Mutating a minibinder against PqqD

The target was coenzyme PQQ synthesis protein D (PqqD) from Paenibacillus.

Target sequence: MASYIHKEKFEVLELDGESVILNADAFMVTTLNEVGSFCWSLLHEPCTIRQMIQTVQTHYAVEDESIEQDIEQFVTHLMDCGLIRHAS

Starting binder sequence: MVSVREIIRFLRLLLEILKARGGDSPDALVFEEEIRAAAESDEDEEAVRRFLSRILKRILREFFKQAPFEENPFFYTYKLK

Backbone model:
């Protein structure tokens, strides 16, 4: 199973449970809402999509399995933006 | 807890990125003045933090107001190229 970790070269501000990520080299600004910011915090350490799903379900007391697709899309989007990498 | 000083440093960096992309926007000058006023304020730290939080949200709204990309109720992610 692939695991992911965020890259450490970005300036990040977390405020009111939301995060703003700056990639100054690419002139990119990415914002994450409260749930996205929580998931981002899990990526300080290598994390699989399954681990992220389980952690989110426990933290928000969510039993709806549709969040699996939402988290997969989120991780794919972070990869496409260049914000995370495979932790290998 | 992020400090007022760290928030100000971040906002100034954010504005530098935005100025590099869009040039001399009148909104950027207004934001720079408001950030400077916050840096010089003698209000308590929590009041200053709330003021800076509102500035951050206004900046983000101004730069992303016409370019929302795929929205997910789980998270929002915006990218400024």

All structures and effects on binding were computed, not measured.

Trial 1, V2P/F10M/I17L, came out level with the starting design in the prediction. In the binder's N-terminal loop, proline extended valine's contact with target L13 to E14 and L15. On the first helix, however, M10 lost the phenylalanine's contact with target V20, and L17 lost the isoleucine's with target L22. Gains and losses may have cancelled, and the starting design remained the running best.

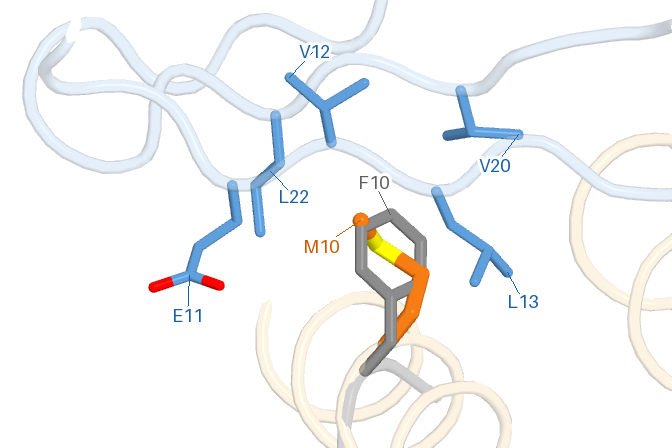
F10→M is shown with the old side chain in gray, the new one in orange, and target E11, V12, L13, V20 and L22 in blue. In every panel, a dashed line is a polar contact in that particular model; the text follows the consensus of the predictions, so the two can differ.

Trial 2 paired F10→I/Y76→N, and the prediction again put it about even with the running best. F10 had covered target E11, V12, L13, V20 and L22, whereas the smaller isoleucine reached only L13. On the binder's second strand, Y76 had just grazed target T31, and N76 formed a main-chain hydrogen bond with it. Better strand pairing perhaps offset poorer helix packing. Neither mutation was kept.

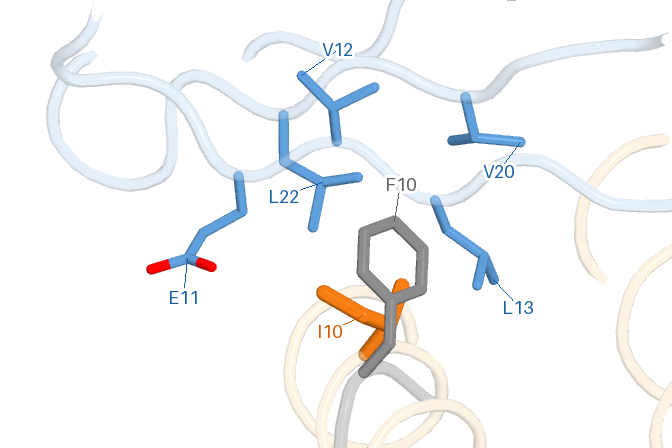
F10→I is shown beside target E11, V12, L13, V20 and L22.

In trial 3, F10→M alone came out behind and was dropped. Methionine retained target E11, V12, L13 and L22 but let go of V20, and new contacts from binder E70 and E71 to target C81 and H77, respectively, did not make up the difference. In this background, the broad, rigid ring probably filled the patch better than a flexible chain.

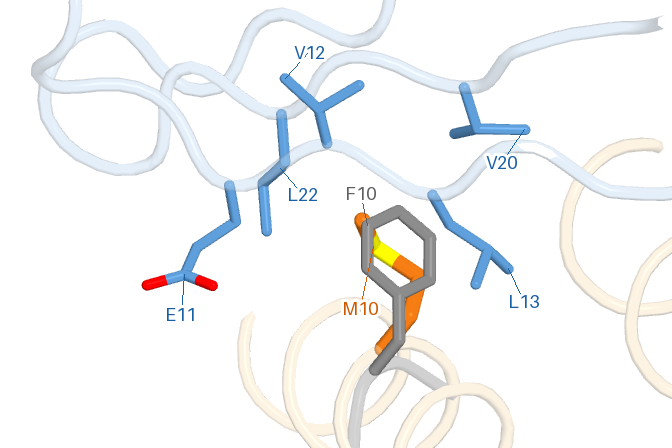
F10→M is shown among target E11, V12, L13, V20 and L22.

Trial 4, I17→L/Y76→T, came out ahead in the prediction and became the running best. L17 stayed against target A24 and F27 while losing L22. T76 replaced the tyrosine's glancing contact with a backbone hydrogen bond to target T31, and binder E70 settled against target H77. Threonine is β-branched and favors extended backbones, so improved strand pairing was a plausible cause, although neither mutation was tested alone.

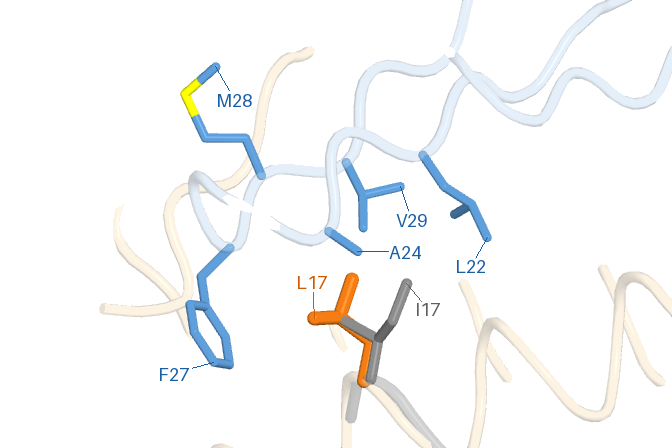
I17→L is shown with target L22, A24, F27, M28 and V29.

With V2→P/K79→N/K81→N, trial 5 moved ahead of the running best, and all three mutations were carried forward. P2 added target L15 to the existing contact with L13. At the other end of the binder, N79 only brushed target F27 and M28, where lysine had rested on M28, while N81 kept target F27 and added a hydrogen bond to the backbone of A26. Either end could have supplied the predicted gain.

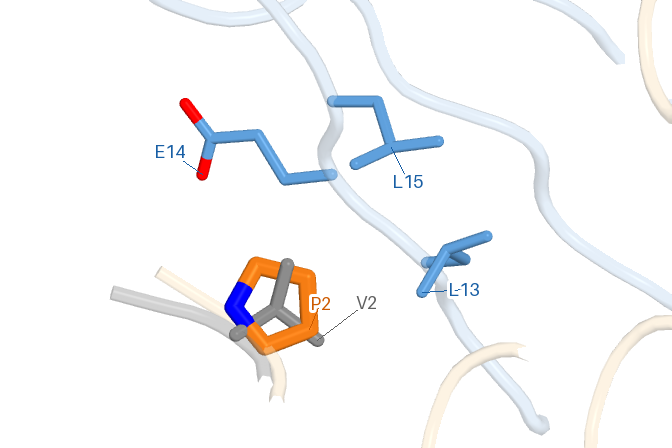
V2→P is shown next to target L13, E14 and L15.

Trial 6 introduced L13→F/R49→L/S53→N and fell behind. Binder F13 reached beyond target E11 to L22 and A24. On the third helix, L49 gave up arginine's faint contact with target L15, while N53 lay against L15 and hydrogen-bonded to D16. Farther along, binder L60 lost target V20, and F64 replaced F63 against target V29. The local gains may have come at the cost of the helices' seating, and the set was discarded.

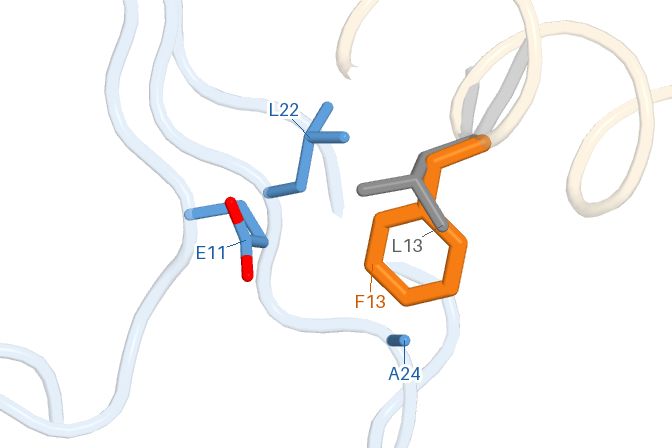
Binder L13→F is shown with target E11, L22 and A24.

The prediction placed trial 7, I7→V/T77→V, behind the running best, which stood. V7 kept target L13 and added L15. On the second strand, T77 had hydrogen-bonded to target T30 and H77, whereas valine made only nonpolar contacts with T30 and C81. Valine has threonine's shape without its hydroxyl, so the missing bonds were the likelier cause, though the pair did not isolate it.

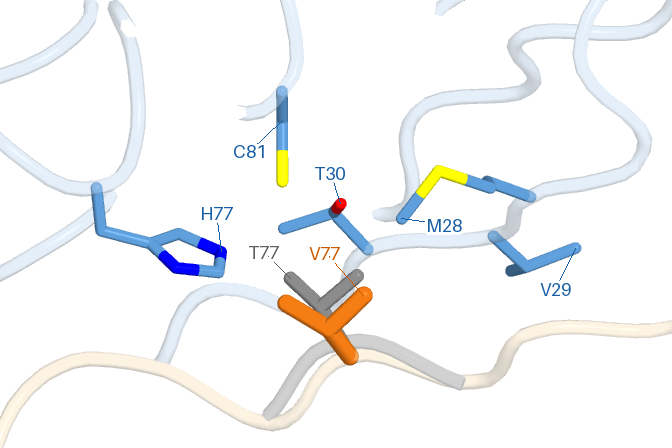
T77→V is shown with target M28, V29, T30, H77 and C81.

Trial 8 made the single mutation L17→Y, which came out behind and was not retained. Tyrosine kept target F27, touched A24 and hydrogen-bonded to the backbone of F27 and M28. Yet the third helix changed as in trial 6, with L60 leaving target V20 and F64 taking over from F63 at target V29. Accommodating the larger ring apparently cost more than its hydrogen bonds returned.

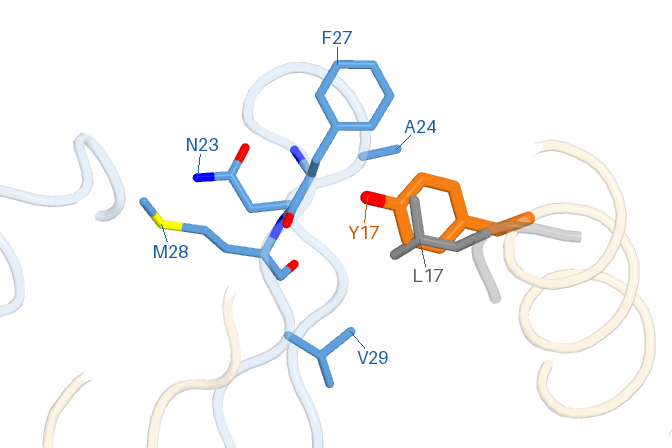
L17→Y is shown beside target N23, A24, F27, M28 and V29.

N72→G, in trial 9, came out ahead in the prediction and joined the running best. The asparagine, on the binder's first strand, had hydrogen-bonded to the backbone of target D70. Glycine merely skimmed target Q73, and binder T77 lost some packing against target H77, so the contacts did not explain the gain. Glycine tolerates unusual backbone angles and may have eased the turn into the following loop.

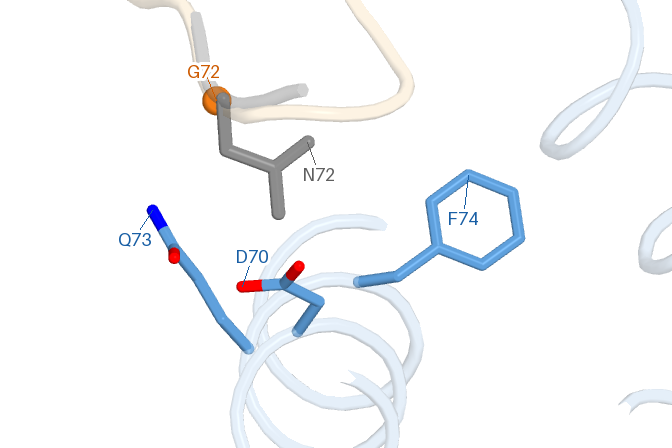
N72→G is shown with target D70, Q73 and F74.

Trial 10, F10→Q/L14→Y/F75→H, finished far behind and was dropped. Of the patch that F10 had covered, glutamine held only target L13. Y14 spread from target L22 to V20 and V29, while binder L17 shifted off target A24 and F27. H75 preserved the contacts with target F74 and H77 and added a hydrogen bond to the latter. A polar residue over a largely hydrophobic patch and crowding at binder position 14 were both plausible causes.

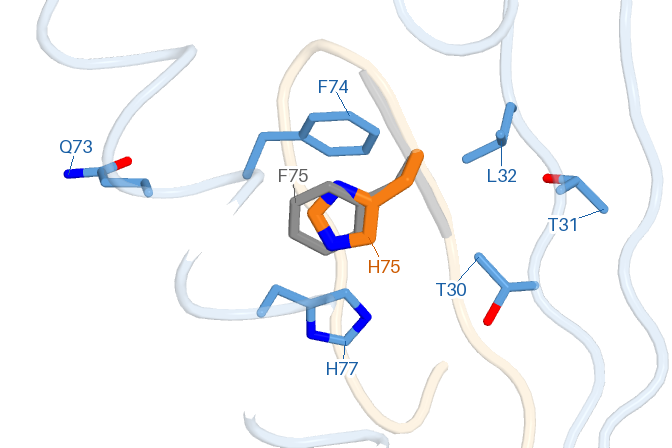
F75→H is shown among target T30, T31, L32, Q73, F74 and H77.

In trial 11, F10→L/K57→R/L60→M also trailed by a wide margin, leaving the running best unchanged. L10 kept target E11 and L13 but lost V12, V20 and L22, and M60 made only glancing contact with target V29 and T31, where leucine had sat against T31. R57 formed a new salt bridge with target D16. That charge pair seemingly could not repay the thinner packing from both helices.

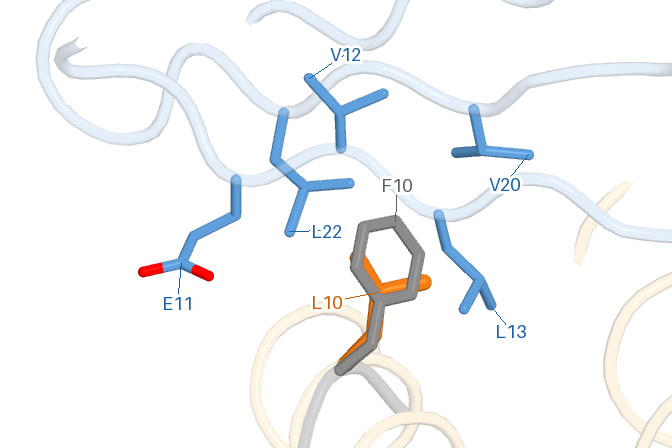
F10→L is shown against target E11, V12, L13, V20 and L22.

Trial 12 combined F10→M/A47→E/L80→M and came out ahead, becoming the running best. M10 again lost target V20, but this time binder L14 moved from target L22 onto V20, and binder L13 and L17 closed over L22. Position 47 had no lasting target contact before or after, M80 kept leucine's backbone bond and packing with target F27, and N81 lost its bond to target A26. Since F10→M alone had fallen behind earlier, its effect probably depended on its companions or on the changed background, and no single mutation could be credited.

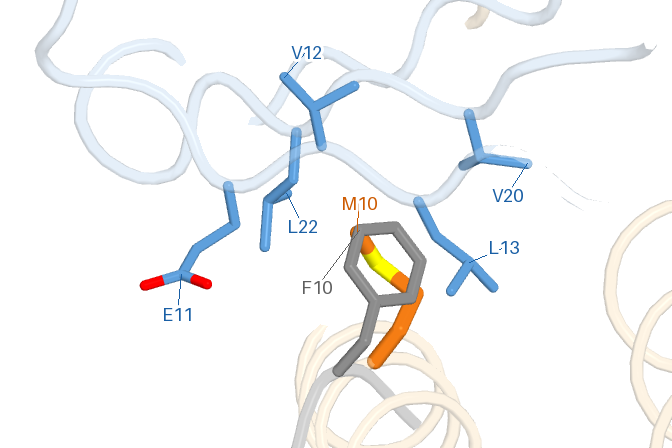
F10→M is shown with target E11, V12, L13, V20 and L22.

T76→K left trial 13 behind in the prediction, so threonine stayed. The backbone hydrogen bond to target T31 survived, binder N81 lost target F27, and binder L60, F64 and T77 gained contacts, which gave no clear explanation. Asparagine, threonine and lysine had all made the same backbone bond, so threonine's advantage over lysine may have lain in its preference for a strand.

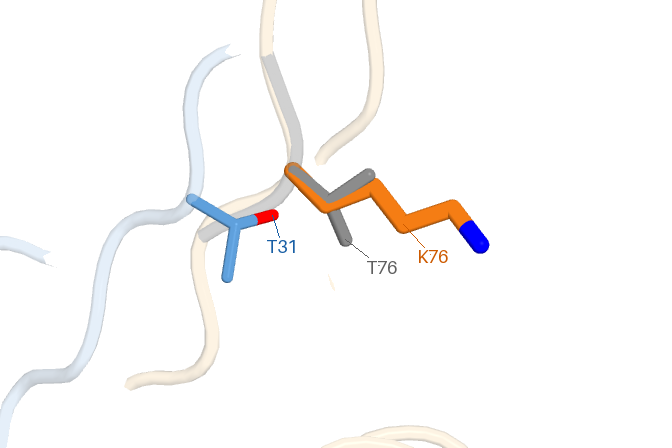
T76→K is shown beside target T31.

Trial 14, R9→I/L14→V/F75→G, came out far behind and was discarded. I9 lost arginine's salt bridge with target E11, and the shorter V14 no longer reached target V20 or V29. G75 had no ring to lay against target F74 and H77, and nearby binder P73 lost its backbone hydrogen bond to target N33. Each mutation removed a different interaction, so the damage could not be apportioned.

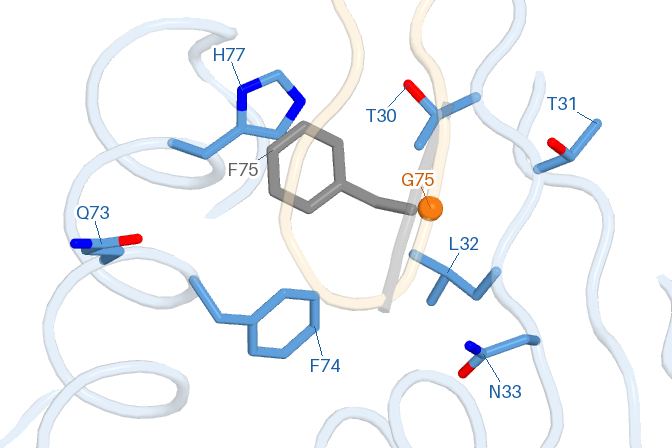
F75→G is shown with target T30, T31, L32, N33, Q73, F74 and H77.

For trial 15, L14→Y/F63→Y/P73→N, the prediction was a long way behind the running best, and nothing was kept. Y14 held target V20 but exchanged V29 for L22, Y63 lost the phenylalanine's contact with V29, and binder L60 left target T31. N73 preserved proline's interactions with target N33 and D70 and added a hydrogen bond to D70. Both designs carrying Y14 fared badly, hinting that it was too bulky, although losing proline's rigidity could also have mattered.

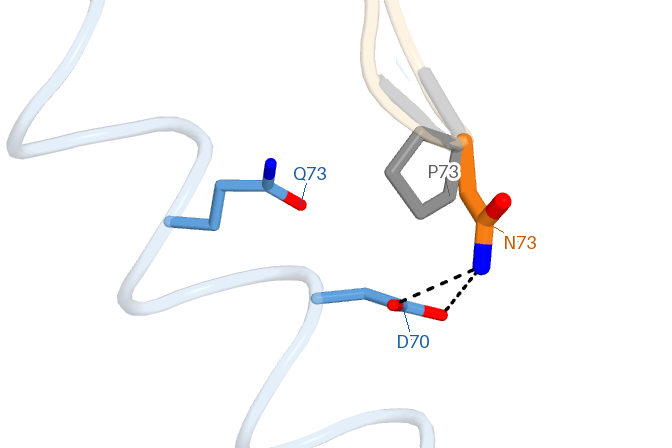
P73→N is shown next to target D70 and Q73.

Trial 16 brought in E70→D/Y78→D, landed far behind and was set aside. Binder D70 stayed against target H77 and gained a hydrogen bond to it. Y78 had both paired with the backbone of target V29 and leaned on that residue, and aspartate did neither. Its neighbor T77 also lost its bonds to target T30 and H77. Aspartate is a poor strand former and costly to bury, so it probably loosened this stretch of the pairing.

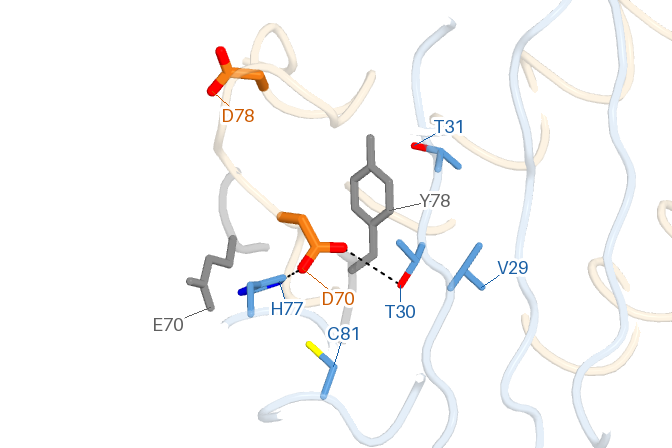
E70→D/Y78→D is shown with target V29, T30, T31, H77 and C81.

In trial 17, P2→W came out behind in the prediction, and proline was retained. Tryptophan touched target V12, L13 and E14 but abandoned L15, and binder L13 lost target E11. The compact proline appeared to suit the two target leucines better than the large indole did.

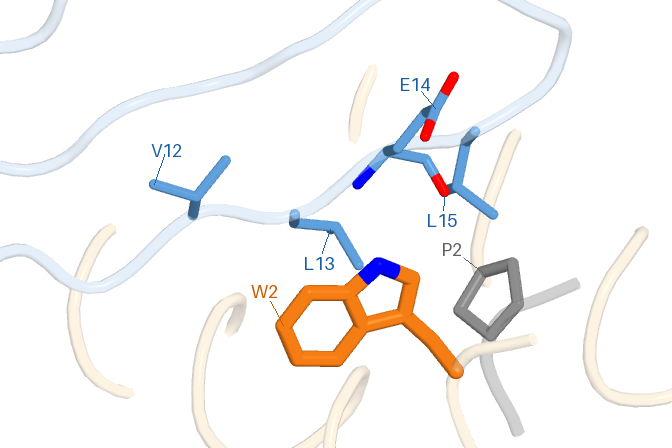
P2→W is shown beside target V12, L13, E14 and L15.

The best design overall was that of trial 12, carrying V2→P/F10→M/I17→L/A47→E/N72→G/Y76→T/K79→N/L80→M/K81→N. It came out far ahead of the start in the prediction, with a confidently modelled interface.

Final binder sequence: MPSVREIIRMLRLLLELLKARGGDSPDALVFEEEIRAAAESDEDEEEVRRFLSRILKRILREFFKQAPFEEGPFFTTYNMN

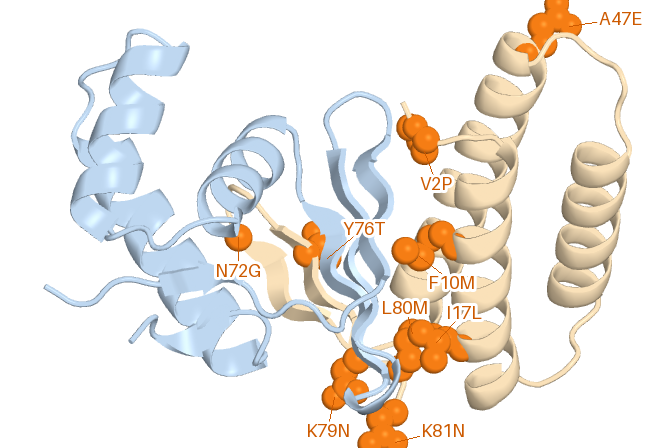
The final complex is shown with the target in pale blue, the binder in pale orange, and side chains that differ from the start as orange spheres.

The predictions favored a binder that paired its backbone along the target's strand, with binder F74, T76, Y78 and M80 bonded to target N33, T31, V29 and F27, respectively. They preferred threonine to lysine at binder position 76 and glycine to asparagine at 72. Combined mutations also pointed, less firmly, to a hydroxyl at 77 and aromatic rings at 75 and 78. Binder F74, never varied, sat among the target's helices against V35, I67, I71 and F74.

The binder's helices and N-terminal loop covered the hydrophobic surface formed by target L13, L15, V20, L22, F27 and V29. Here the predictions favored proline at binder position 2, phenylalanine or, in the later background, methionine at 10, and leucines at 13, 14, 17 and 60, with F63 against target V29 and R9 paired with target E11. They went against designs with aromatic bulk at 2, 13, 14 or 17, glutamine or leucine at 10, glycine at 75 or aspartate at 78, although of these only the changes at 2 and 17 were tested alone. Extra side-chain hydrogen bonds or a new salt bridge did not rescue predicted binding when the hydrophobic packing or strand pairing was disturbed.